Side-chain swaps in a minibinder against DNA polymerase III subunit epsilon

The target was DNA polymerase III subunit epsilon.

Target sequence: MNTSSTPEQNTNEKNSSDENKRIIVLDTETTGMNTEGGPHYMGHRIVEIGAVEIINRKLTGRHFHVYIKPDRAIQEEAIGVHGITDEFLIDKPEYQDIHKEFLDFIKGAELVAHNAPFDTGFMDYEFEKLNPAIGKTDDYCKVTDTLAMAKKIFPGKRNNLDILCDRYGIDNSHRTLHGALLDAEILADVYLLMTGGQTSLQFNAGQQEGEGESIRRAESGRKSLKVLRATADEVEAHQSRLDLVEKSGSCLWRQ

Starting binder sequence: MDPLYFIFVVVFRAFEAKIAKTTDPEKRRRLQEGKAALIELYFPSDEFDQYTLEELREWVASL

All structures and changes in binding described here were computed with a model, not measured.

The first trial, R13F/P44H/L63F, improved the modelled interface. In the binder's first helix, F13 lay against target E77 as the arginine had, but without a positive charge. In the second helix, H44 settled against target R241, which the proline had only grazed. Position 63 made no lasting contact in either form. The pose shifted, and no single swap could be credited. All three were carried into the working design.

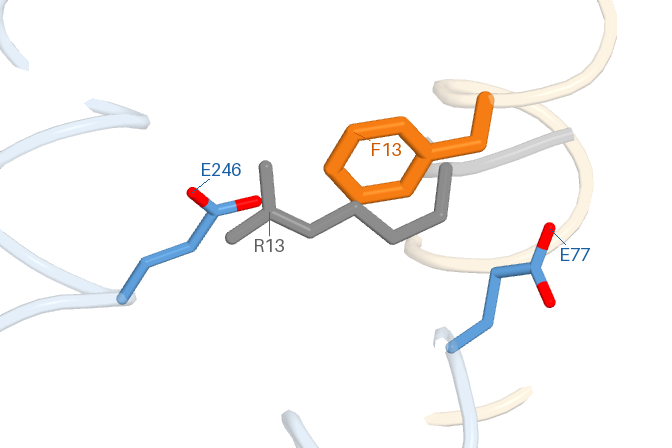
R13F is shown with target E77 and E246, with the old side chain gray, the new one orange and target residues blue. The close-ups each come from a single predicted structure, whose polar contacts are dashed; the text goes by what most predictions agree on, which may be fewer bonds.

With T23K, predicted binding was essentially unchanged. Neither threonine nor lysine at this loop position held a contact with the target, so the added charge presumably had no partner. The working design kept T23.

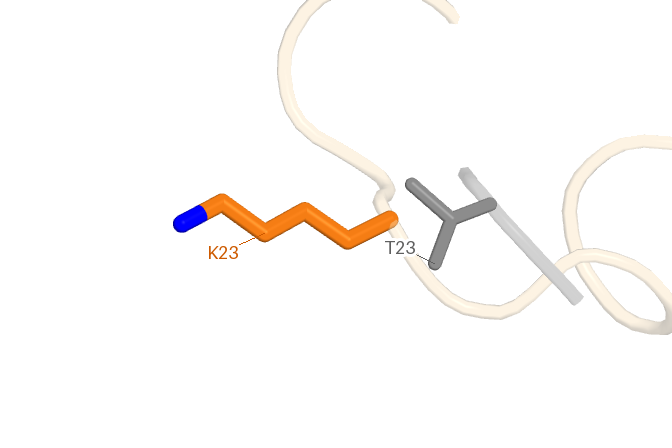
T23K is shown with no target residue close enough to draw.

Next came I7E/E47Y/W59V, and the modelled interface deteriorated sharply. Binder I7 had rested on target M33, while W59, in the third helix, had lain against target L225 and hydrogen-bonded to its backbone. Binder E47 was peripheral. The variant could not be placed reliably on the target. A charge beside methionine or the loss of the large indole could each have been costly, but the trial did not separate them, and the swaps were dropped.

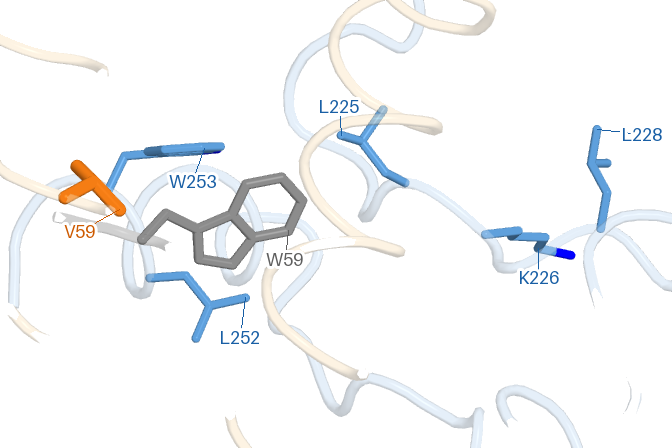
W59V is shown with target L225, K226, L228, L252 and W253.

The I7L/E33G/A37M variant was expected to be a far weaker binder and was discarded. Besides the contact of I7 with target M33, the swaps affected the second helix, where A37 had met target L228 and E33 had brushed target R229. No dependable pose emerged. Glycine may have loosened the helix, methionine may have crowded a space suited to alanine, or leucine may have fitted less well than isoleucine.

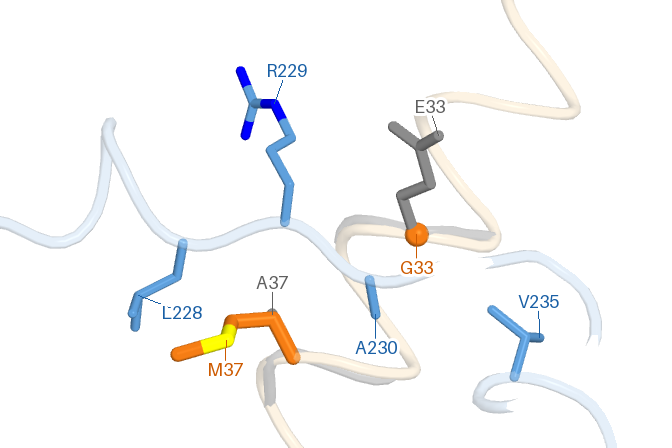
A37M and E33G are shown with target L228, R229, A230 and V235, with the variant laid onto the earlier pose.

Y5L reduced predicted binding. The tyrosine, in the first helix, had packed against target V81, whereas leucine gave up that contact and only skimmed target W253. The shorter, branched side chain probably could not reach the same nonpolar surface, and Y5 stayed.

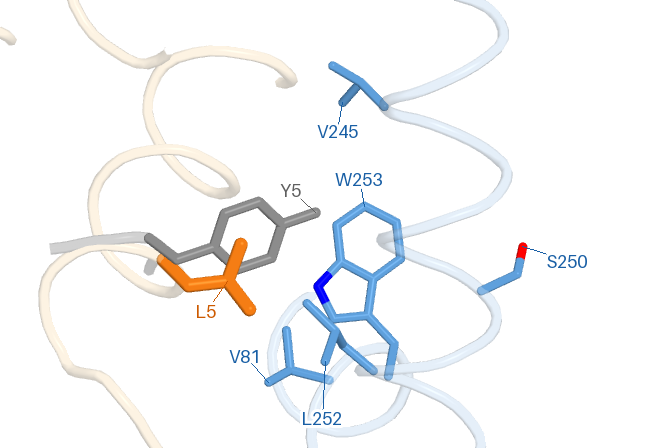
Y5L is shown with target V81, V245, S250, L252 and W253.

After F6V/A36L/E47D, predicted binding was greatly reduced. Binder F6 had occupied a largely nonpolar patch formed by target G32, M33, A78 and F118, and A36 had sat against target H238. Valine may have underfilled the first site, or leucine overfilled the second, while E47 had little contact to lose. With no trustworthy pose for the variant, these remained inferences. None of the swaps was kept.

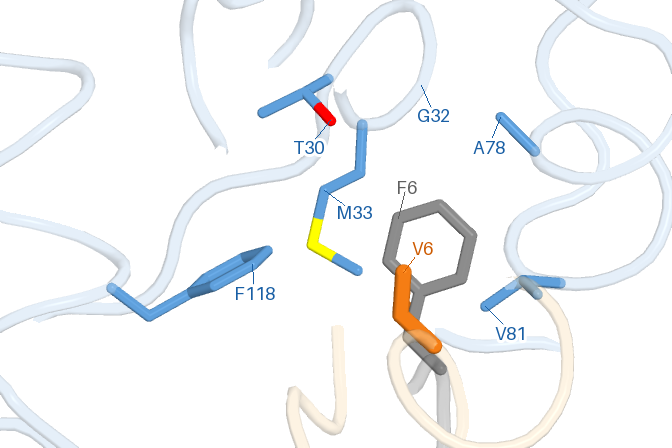
F6V is shown with target T30, G32, M33, A78, V81 and F118.

I39Q left the modelled interface about as good as before. The isoleucine, on the second helix, had only grazed target H238, and in a shifted pose glutamine did the same to target Q239. Such a marginal position apparently accepted either a nonpolar or a polar side chain. The working design retained I39.

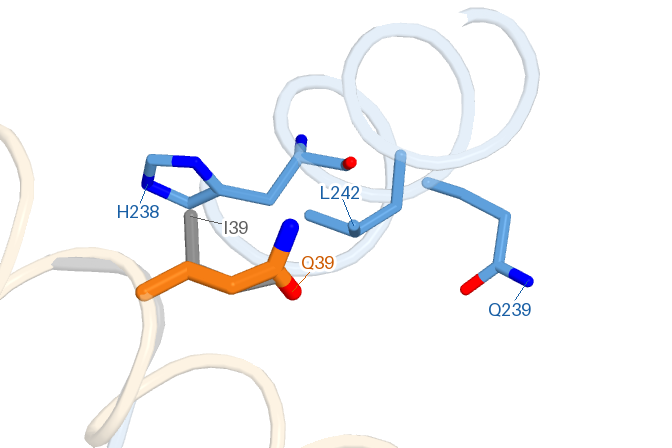
I39Q is shown with target H238, Q239 and L242.

Under F8V/S45A/L56E, the modelled interface deteriorated. Position 8 had no persistent contact before or after, position 45 stayed at the edge of target R158, and position 56 lost a faint contact with target L225. These small changes did not explain the result. The pose moved, however, and binder F6 and L53 both parted from target M33, perhaps because replacing two hydrophobic residues disturbed the binder's own packing. The variant was set aside.

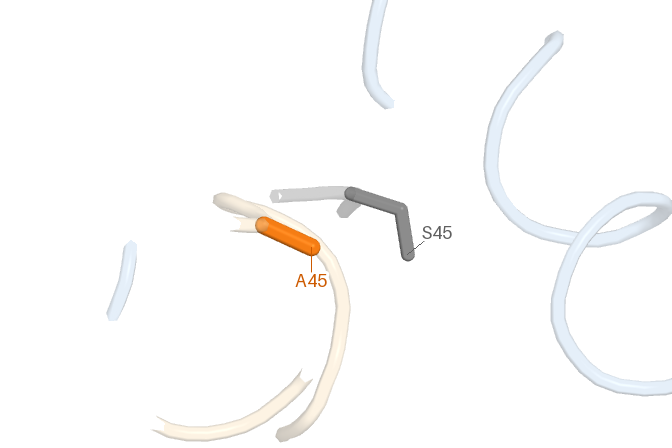
S45A is shown with no target residue near enough to draw.

E47S made no appreciable difference to predicted binding and was not adopted. This loop residue exchanged glancing contacts with target R222 and K223 for an equally light one with target G221. Its charge seemed dispensable, which suggested that the earlier losses involving position 47 owed more to the accompanying swaps.

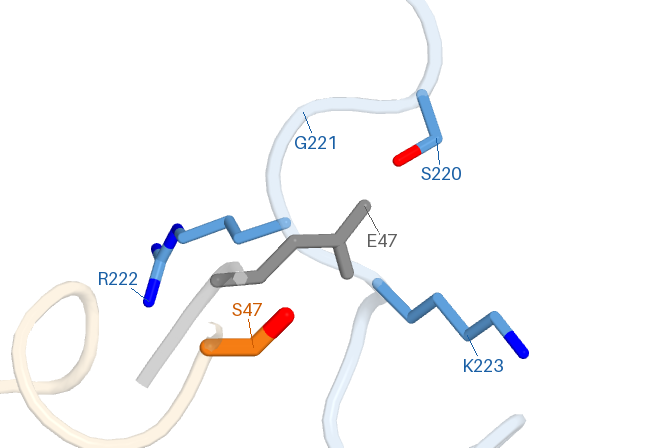
E47S is shown with target S220, G221, R222 and K223.

With V60L, the design was expected to be a far stronger binder. Valine in the third helix had made no stable contact, but leucine, one carbon longer, reached target T35, whose methyl group offers some nonpolar surface. The pose shifted so that binder A14 also met T35 and binder D49 formed a salt bridge with target R158. Packing of D49 against target K151 and of F6 against target M33 was lost. The added reach and the resettling probably both contributed, and L60 joined the working design.

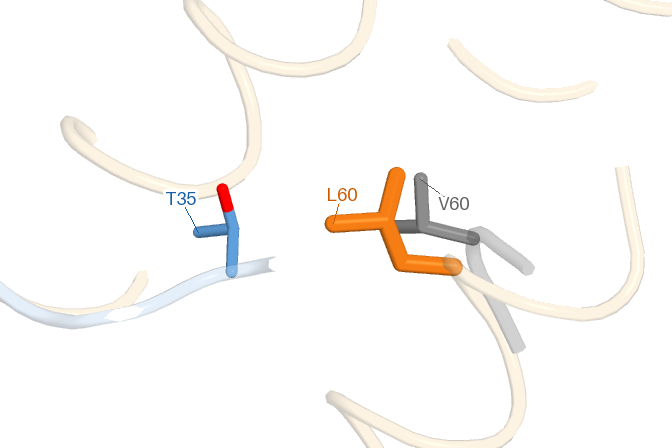
V60L is shown with target T35, with the old binder laid onto the new pose.

Q32D/Y42H/F48R reduced predicted binding steeply. Position 32 stayed clear of the target. Binder H42 preserved the backbone hydrogen bond to target R158 but lost the tyrosine's packing against it, and R48 brought a positive charge near an already basic target loop, skimming P155 and G156. As the pose moved, binder D46 stopped packing against target K157 and R158. A poorer fit along this loop was a plausible cause, though no swap was isolated. All were dropped.

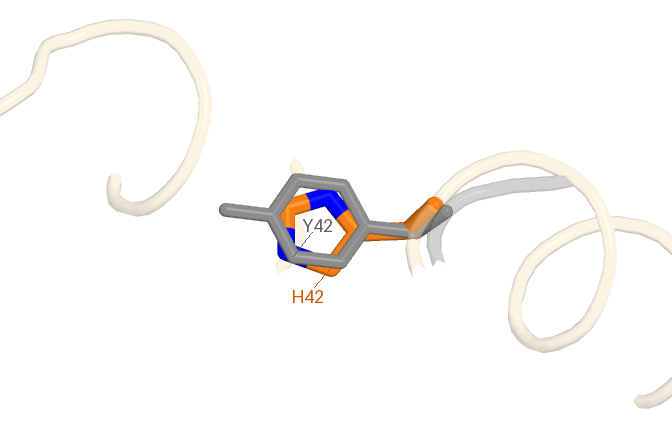
Y42H is shown with the old binder laid onto the new pose and no target residue close enough to draw.

Y51K improved predicted binding. In the third helix, the tyrosine had lain against target L225 and hydrogen-bonded to the backbone of target K223, whereas lysine held no contact, so the local change did not explain the gain. The benefit may have come from the shifted pose, in which binder L4 met target N115 and Y5 hydrogen-bonded to the backbone of target S224. That shift also cost binder P3 its packing and put D2 near the like charge of target D162. K51 was carried forward.

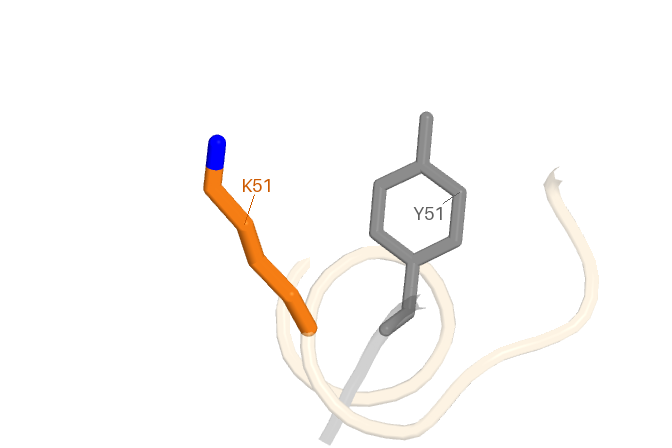
Y51K is shown with the old binder laid onto the new pose and no target residue within drawing range.

With F6Y/Q50K/E55D, the modelled interface deteriorated severely, and the binder took a different pose. Y6 formed hydrogen bonds to target Q75 and the backbone of target M33, but left target H82 and F118. Binder Q50 had hydrogen-bonded to target H40 and N115 and rested on target P117 and F118; lysine did none of this. The shorter D55 lost contact with target W253. The new hydrogen bonds apparently could not offset the combined losses, and the working design stood.

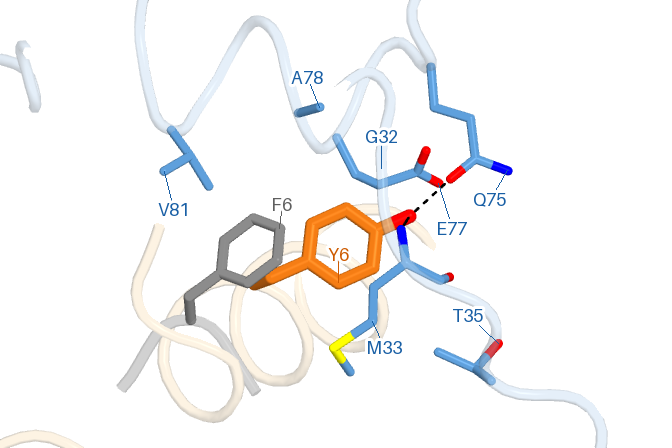
F6Y is shown with target G32, M33, T35, Q75, E77, A78 and V81.

F6Q left predicted binding about the same. Glutamine surrendered most of the ring's packing but still touched target V81 and added a hydrogen bond to target T30, while binder V11 gained contact with target M33. These gains seemed to compensate, so an aromatic ring was not essential here. With no clear advantage to the swap, F6 remained.

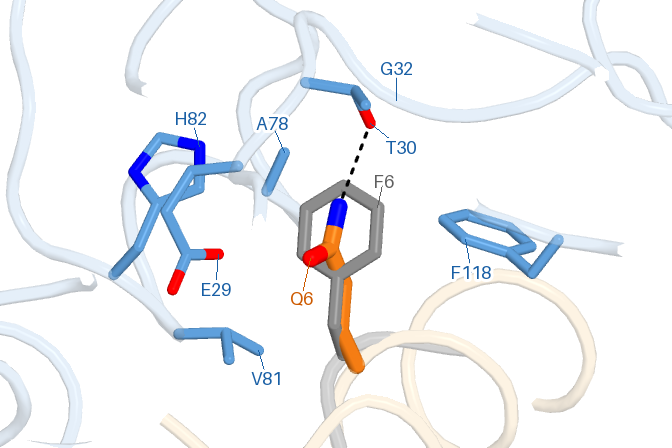
F6Q is shown with target E29, T30, G32, A78, V81, H82 and F118.

The Y5M variant was expected to bind about as well as the working design. Tyrosine had packed against target V81, S224, L225 and L228, with hydrogen bonds to the backbones of S224 and L225, while methionine only brushed V81 and L228. The contacts did not account for this tolerance. Methionine is longer and more flexible than the leucine tried earlier, but the pose had also changed between those trials. Y5 was retained.

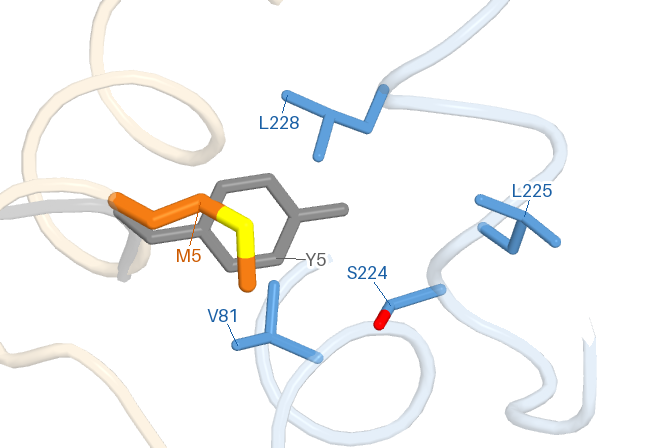
Y5M is shown with target V81, S224, L225 and L228.

A14P reduced predicted binding and was not kept. Proline still touched target T35, as alanine had, but binder Y5, E58 and W59 lost their hydrogen bonds to the target backbone. Proline lacks the amide hydrogen that a helix uses, so it may have distorted the first helix and unsettled these distant contacts.

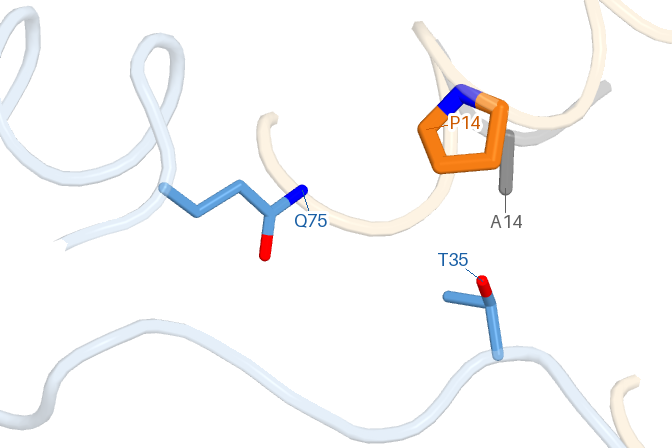
A14P is shown with target T35 and Q75.

The best design overall carried R13F/P44H/Y51K/V60L/L63F. Its interface was predicted with confidence, and it was expected to be a far stronger binder than the starting design.

Final binder sequence: MDPLYFIFVVVFFAFEAKIAKTTDPEKRRRLQEGKAALIELYFHSDEFDQKTLEELREWLASF

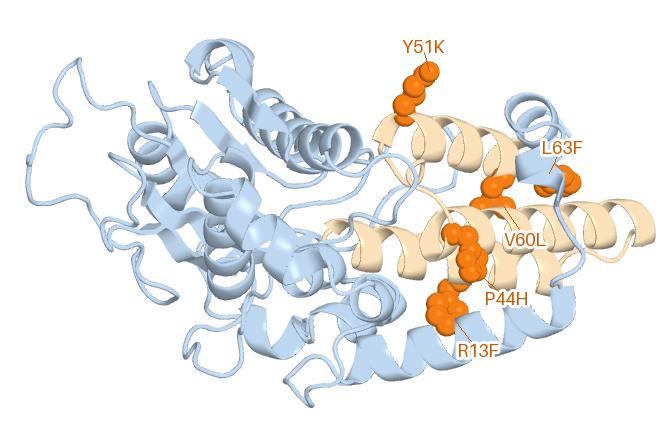
The final complex is shown with the target pale blue, the binder pale orange and the side chains that differ from the start as orange spheres.

The predictions favored a binder whose first helix presented a largely hydrophobic face, with L4, Y5, F6, I7, V9 and V10 covering the target around M33, V81, F118 and L147. Tyrosine or methionine served at position 5, and phenylalanine or a hydrogen-bonding glutamine at position 6. On the third helix, the clearest preferences were leucine at 60, long enough to reach target T35 when introduced, and lysine over tyrosine at 51. The final model also used binder Q50 for hydrogen bonds to target H40 and N115, W59 for packing against target L252 and W253, and Y42, D46 and D49 along the basic target stretch from K151 to R158, although none of these was tested alone. Swaps at binder positions 23, 39 and 47 made little difference. The predictions disfavored leucine at 5 and proline at 14, along with combined swaps that disturbed I7, Y42 or Q50, shrank F6 to valine, or removed the hydrophobic bulk of F8 and L56.